Scientist: Which surface of this DUF4468 domain-containing protein from Sphingobacterium sp. does our 63-residue minibinder cover?

Target: MKKIVMLLSLVFLTFKGYGQDALNPPLIDDVVTYSETINSDLNKDKLYGNLKAWLASNFSSDKVAIDLDDLANGKVIVRLGLTRSFESLTMTRSSDLKYYLQVDIKDQKYRYILKLTDHYHKQTSQTVPELIEIANGRKKTMTNTSPYAKKQVQLISDTSNEIIQSLKEKIEFVDDF

Starting binder: MNERSVERLFEAALEEYPGTSLEEMVQEIYFNYRLDPQPDREPSEEDYQEVRRFVIRLLRERA

A model of the two together, with the target as the first chain:
């Protein structure tokens, strides 16, 4: 798949309605965690091949580390590194995000588990659970604000959803080549 | 305090956060003002109040 097609897919991902917990991403043991089991028409080998193609086409080799690649047991575990930006009062600010991604594959079925394992933002030092509290007005501090933390949390939610939707689109892809 | 920088942030805050309270606007302006590349030390109540007084003056000038 070409980079241009991927960009168009990302544009569709931004259609998602807000207010469905973009400021309250799911936490399991204080870690933002997304998980879903999905039925598919594709068999295990096709899902696996598509997953490998997704990893190769969507991430540069220095931004993905493969921890486990086990087709026999249908399990792939990778770590992903991304940098994303937002604007605050005309200034561009960046966050570095690291994810754990596990994909379990069977015939006609797959599951992903996506965890935000590290968050770095040069200008602030709060943990992700603290950012969520500040963003929602449940915590005040002199080293962040609710509007600024909202942007940090929104960035996390948007990035997580982009990864998930990109994965779903590619793993289900049917190529006639 | 760099008044030109604070004034730019004030104008951006008016556009980005219309209808916010004075205290929320000052908090946002001061926080973003502290983020400039100088890793200044800690928040300062005196610096906050200086920014607040300047923002009030800017609001009065627009009235």
């Amino acid at each position: 798949m070409k980079k241009i097609v991927m960009l168009l897919s990302l544009v569709f991902l931004t259609f998602k309605g807000y207010g469905q917990d973009a400021l309250n991403p799911p936490l399991i043991d204080d870690v933002v965690t997304y998980s879903e089991t999905i039925n598919s028409d594709l068999n295990k080998d096709k899902l696996y091949g598509n997953l490998k193609a997704w990893l190769a086409s969507n991430f540069s080799s220095d931004k993905v580390a493969i921890d486990l690649d086990d087709l026999a047991n249908g399990k792939v575990i990778v770590r992903l590194g991304l940098t994303r930006s937002f604007e605050s009062l005309t200034m561009t600010r960046s966050s570095d995000l690291k994810y754990y991604l596990q994909v379990d594959i069977k015939d006609q079925k797959y599951r992903y588990i996506l965890k935000l394992t590290d968050h770095y933002h040069k200008q602030t030092s709060q943990t992700v659970p603290e950012l969520i509290e500040i963003a929602n007005g449940r915590k005040k501090t002199m080293t962040n604000t609710s509007p600024y933390a909202k942007k940090q949390v929104q960035l996390i939610s948007d990035t997580s959803n982009e990864i998930i939707q990109s994965l779903k689109e590619k793993i289900e892809f049917v190529d006639d080549f | 305090m760099n008044e030109r920088s604070v004034e730019r942030l004030f104008e951006a805050a008016l556009e980005e956060y219309p209808g916010t309270s004075l205290e929320e606007m000052v908090q946002e302006i001061y926080f973003n003002y502290r983020l400039d590349p100088q890793p200044d030390r800690e928040p300062s109540e005196e610096d906050y109040q200086e920014v607040r007084r300047f923002v009030i003056r800017l609001l009065r000038e627009r009235a």

Colleague: It covers the target loop bearing L89, the loop from M142 to T145, and the helix carrying P147, Y148 and K151, reaching R93 and Q123 too. All structures and outcomes here come from prediction; none is measured.

Scientist: What does N32H do in binder helix 2?

Colleague: It is computed to be favorable and enters the parent sequence. Histidine keeps asparagine's hydrogen bond to target S88 and contact with L89, and also rests against S88. The ring probably adds contact area while preserving the polar link.

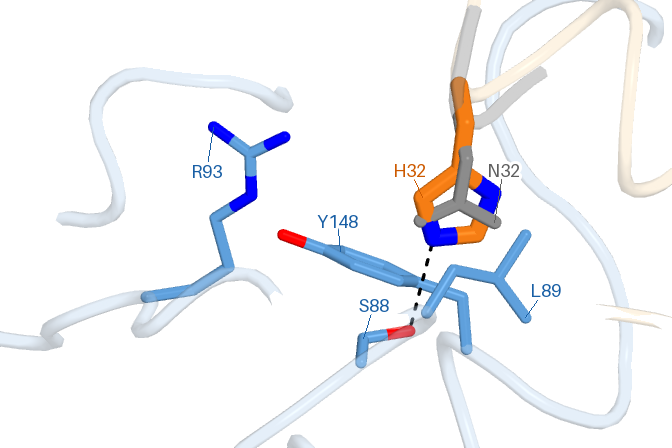
N32H near target S88 and L89, with the old side chain gray, the new orange and target residues blue. Throughout, dashed lines are the polar contacts of just the one model drawn; the text counts only contacts that most of the models share.

Scientist: And A12L, Q27Y, R34K and L35E together?

Colleague: The calculation strongly disfavors them, so the parent sequence stays. Binder A12 had touched target L89, R34 had hydrogen-bonded to target M142's backbone, and L35 had met target R93 and Q123. The variant cannot be placed reliably, leaving the cause unresolved.

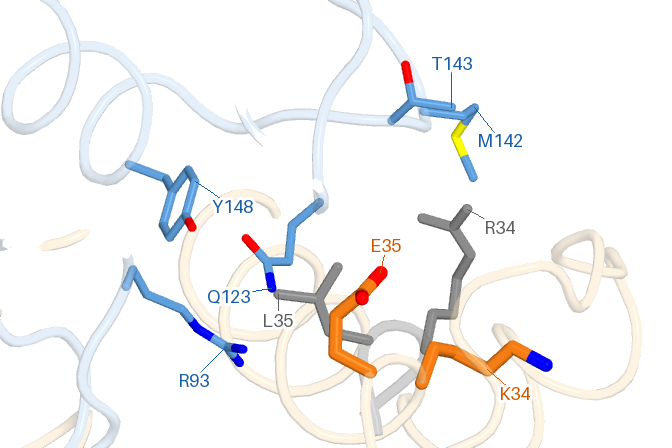
L35E and R34K near target R93, Q123 and M142.

Scientist: What about F31L with L35M?

Colleague: The modelled interaction is essentially unchanged, and the pair is set aside. The smaller L31 retains target N144, T145 and Y148 but loses T124 and T143. Binder M35 and H32 both gain target Y148, perhaps compensating.

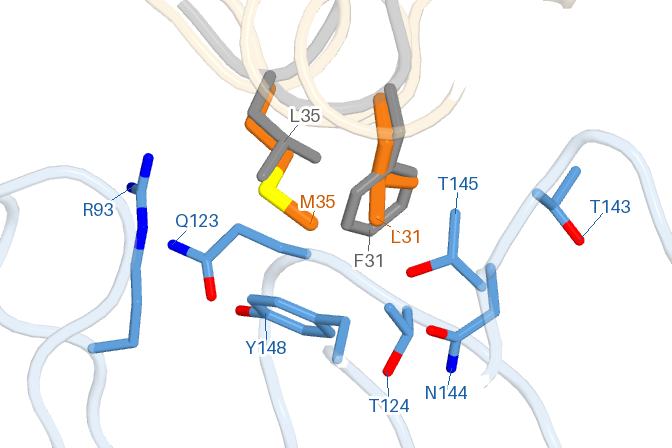
F31L and L35M near target N144, T145 and Y148.

Scientist: Suppose that pair comes with T20A and D47G?

Colleague: That design is predicted to bind more tightly, and all four edits carry forward. Positions 31 and 35 change contacts as before, so the difference points to T20A in a loop, D47G in helix 3, or both. Neither position steadily touches the target, so contacts don't explain the gain.

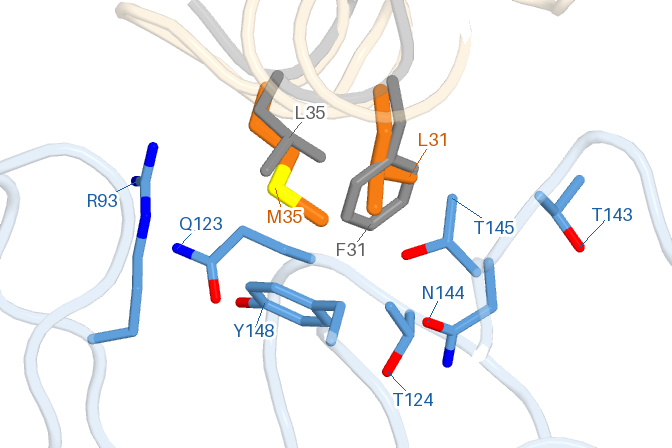
F31L and L35M with target R93, Q123 and Y148.

Scientist: How do D36E and P39G fare?

Colleague: They are computed to be neutral and are left out. Binder D36 only grazes target M91 and R93, E36 has no lasting contact, and position 39 has none either way.

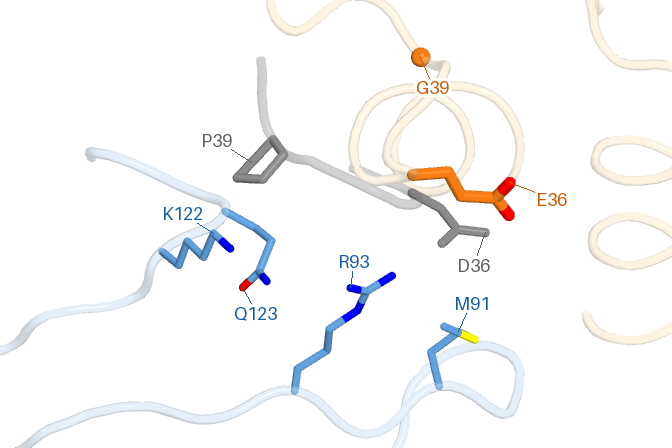
D36E and P39G near target M91 and R93.

Scientist: And M35Y alone?

Colleague: The modelled interaction gets weaker, so methionine stays. It lies against target R93, Q123 and Y148, whereas tyrosine keeps only Q123. A flexible chain may fit among those residues better than a rigid ring.

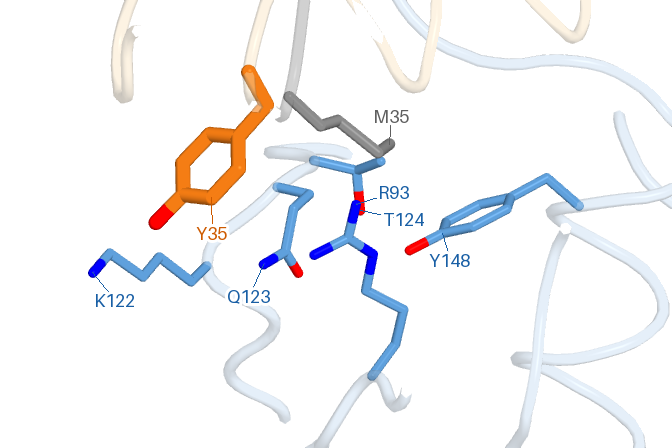
M35Y near target R93, Q123 and Y148.

Scientist: What happens with A12L and P39E?

Colleague: Predicted binding is about the same, and neither is kept. Binder L12 touches target L89 as alanine did, while position 39 still lacks a steady partner. Binder H32 gains target M91, but binder L9 and A13 lose L89, suggesting the bulkier leucine merely displaces its neighbours.

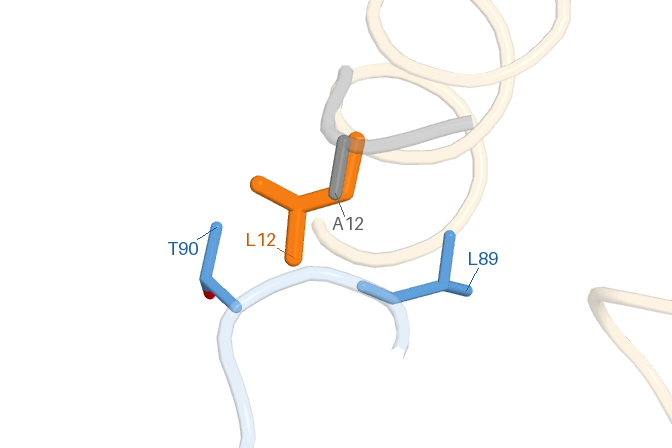
A12L near target L89 and T90.

Scientist: What of E16Q, M35Y, D36E and P43G?

Colleague: This set is computed to be highly unfavorable and is dropped. Neutral Q16 keeps the hydrogen bond to target L89's backbone but loses the salt bridge to K151. Binder Y35 trades target R93 and Y148 for K122, G43 gives up proline's packing against target M142 and T143, and E36 only brushes target M91. Several losses could contribute.

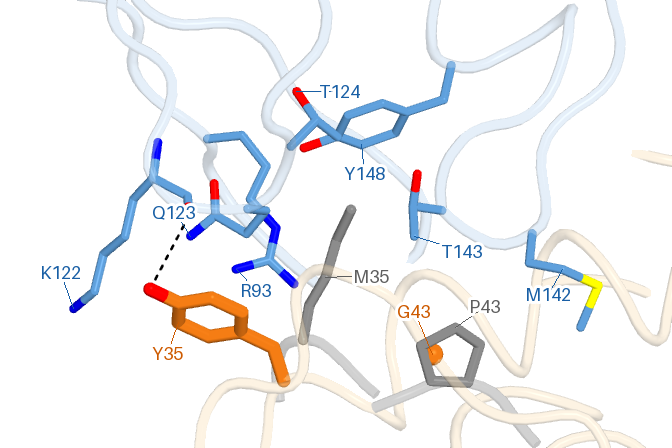
M35Y and P43G near target Q123, M142 and T143.

Scientist: How about S5A in helix 1?

Colleague: The calculation is indifferent, so serine remains. Neither side chain makes lasting contact with the target.

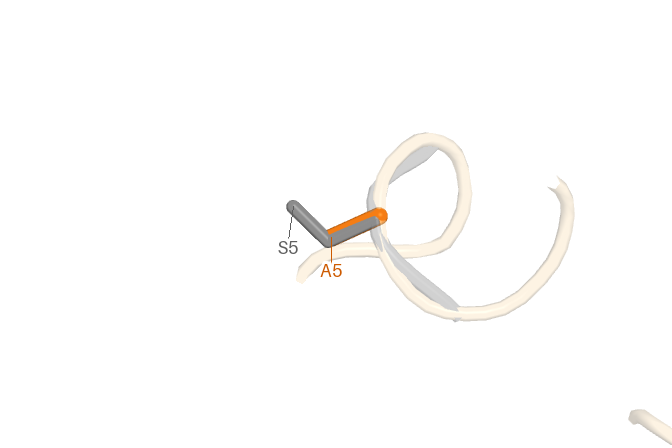
S5A, with no target residue close enough to draw.

Scientist: And Q27N in helix 2?

Colleague: Modelled binding holds level, and glutamine stays. Both amides just skim target T145, so shortening the side chain probably costs little.

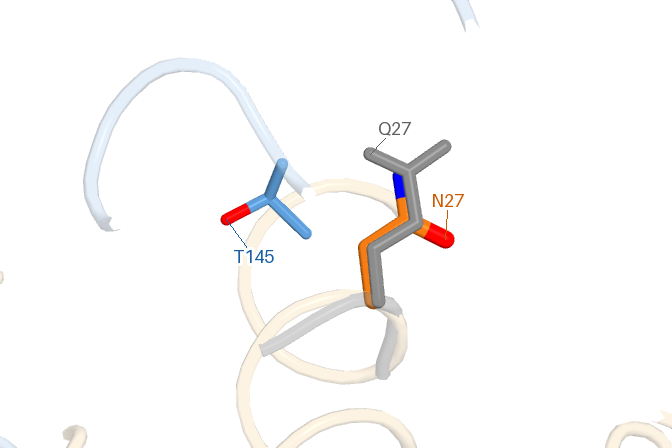
Q27N near target T145.

Scientist: What does the trial combining Y17W, E28R, D36K and Q38R show?

Colleague: It is predicted to bind far more weakly and is discarded. Binder Y17 had contacted target L89 and P147, and E28 had hydrogen-bonded to target T145; now no dependable arrangement emerges. Added positive charge may suit a surface bearing R93 and K151 poorly, though tryptophan's bulk could also matter.

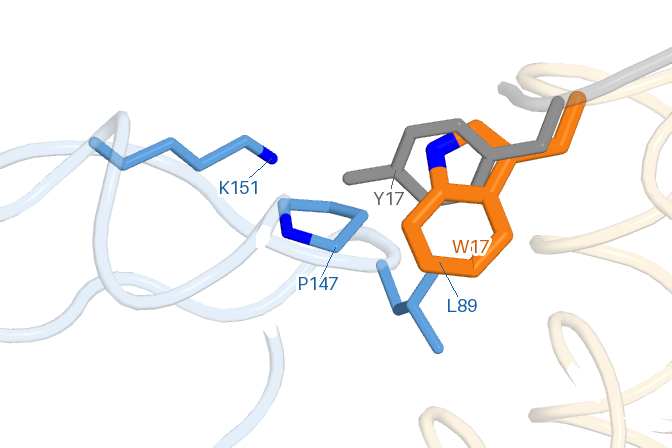
Y17W, overlaid on the parent sequence's pose, near target L89, P147 and K151.

Scientist: And L9M, E28K, Y30W and P43T?

Colleague: They are heavily disfavored by the calculation, and none is retained. Binder L9 had met target L89, E28 target T145 and P147, and P43 target M142 and T143, while Y30 was peripheral. The new placement is uncertain. Charge reversal at 28 is again a suspect, but it isn't isolated.

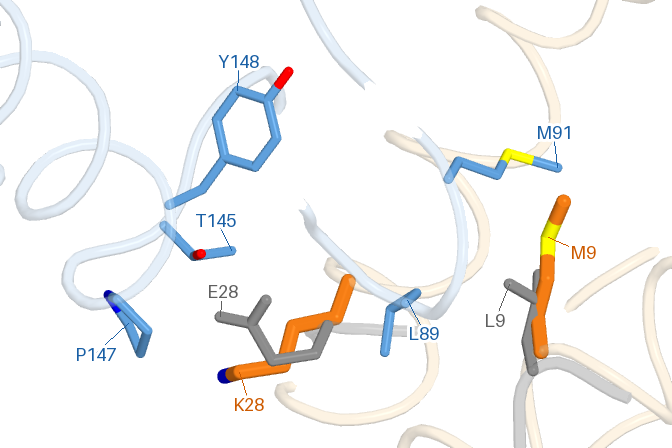
E28K and L9M near target L89, T145 and P147.

Scientist: What about A13N with P37E?

Colleague: The modelled interaction gets stronger, and both join the parent sequence. Binder N13 touches target L89 as alanine did, and binder L9 gains target T90. Position 37 has no steady contact before or after. Helix 1 may settle differently, or the added negative charge may help, but neither edit can take sole credit.

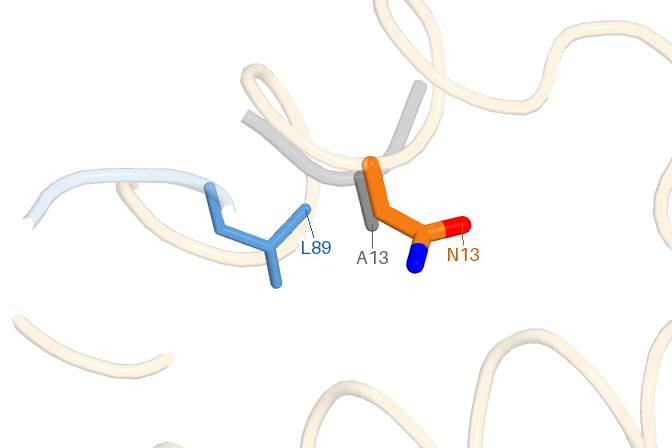
A13N near target L89.

Scientist: How do Y17F and M35G compare with that?

Colleague: Predicted binding is much weaker, so both are dropped. Binder F17 preserves tyrosine's contacts with target L89 and P147. Lacking a side chain, G35 loses target R93 and Y148 and hardly reaches Q123. Contacts with target T90 and N144 also go, as does binder E28's with P147. Glycine seems the likelier cause, though it isn't tested alone.

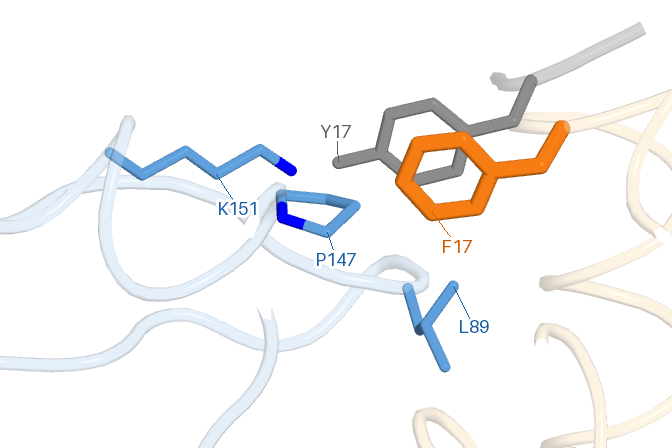
Y17F near target L89, P147 and K151.

Scientist: And E28D?

Colleague: It is computed to be unfavorable, so glutamate stays. Aspartate keeps the charge and the hydrogen bond to target T145 but no longer nestles against T145 and P147. Glutamate's extra methylene apparently supplies useful reach.

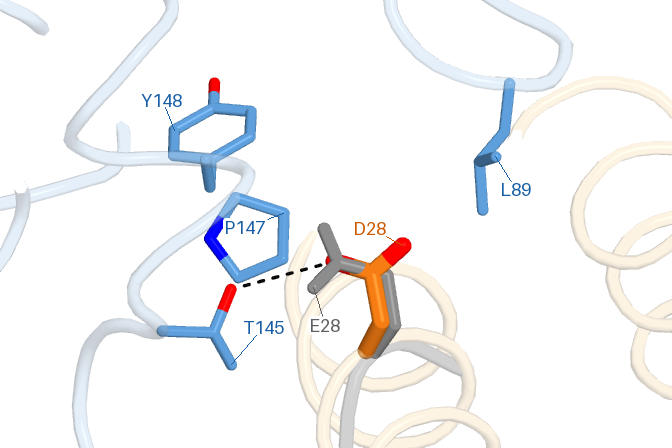
E28D near target T145 and P147.

Scientist: What about E16R with E28I?

Colleague: The modelled interaction gets far weaker, and the parent sequence stands. No trustworthy complex is predicted. Arginine puts a positive charge where binder E16 paired with target K151, and isoleucine's side chain cannot hydrogen-bond to target T145. Either or both could be responsible.

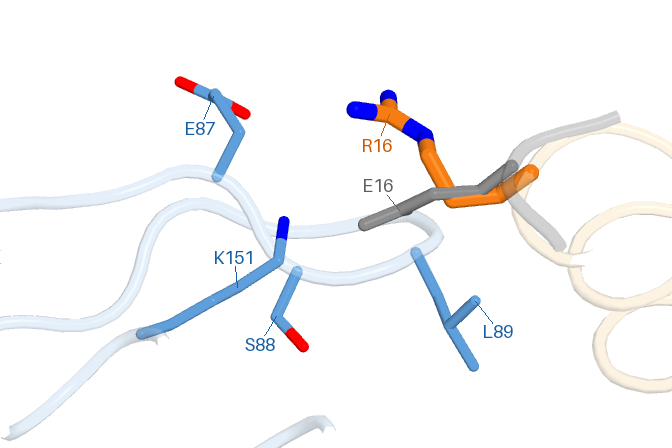
E16R near target L89 and K151.

Scientist: Which design comes out best overall?

Colleague: The one carrying A13N, T20A, F31L, N32H, L35M, P37E and D47G. It is predicted to bind far more tightly than the start, with a confidently modelled interface that includes a salt bridge from binder D36 to target R93.

Its sequence: MNERSVERLFEANLEEYPGASLEEMVQEIYLHYRMDEQPDREPSEEGYQEVRRFVIRLLRERA

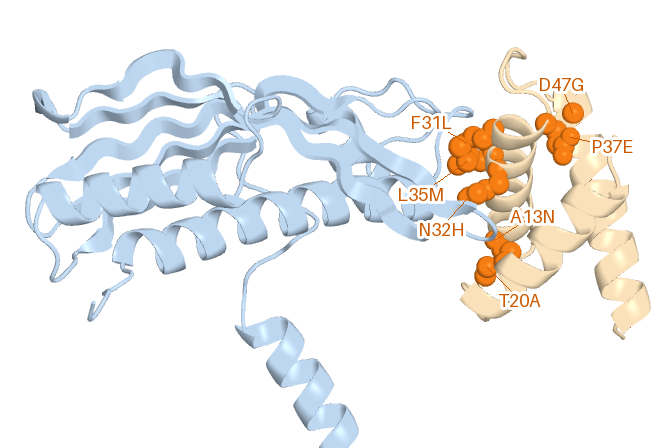
The whole final complex, target pale blue and binder pale orange, with side chains that differ from the start as orange spheres.

Scientist: So what does this target want from a binder?

Colleague: The predictions favor surrounding target L89 with binder L9, A12, N13, E16, Y17 and H32, with no evident benefit from extra bulk at 12. They favor histidine at 32 to combine packing with a hydrogen bond to target S88, glutamate at 28 to reach target T145 and P147, and a flexible hydrophobic chain at 35 beside target R93, Q123 and Y148. Leucine or phenylalanine appears to serve at 31. On weaker evidence from combined edits, they favor keeping E16 opposite target K151 and P43 against target M142 and T143. They disfavor aspartate at 28 and tyrosine at 35 and, less certainly, glycine at 35 or positive residues replacing the binder's interface acids.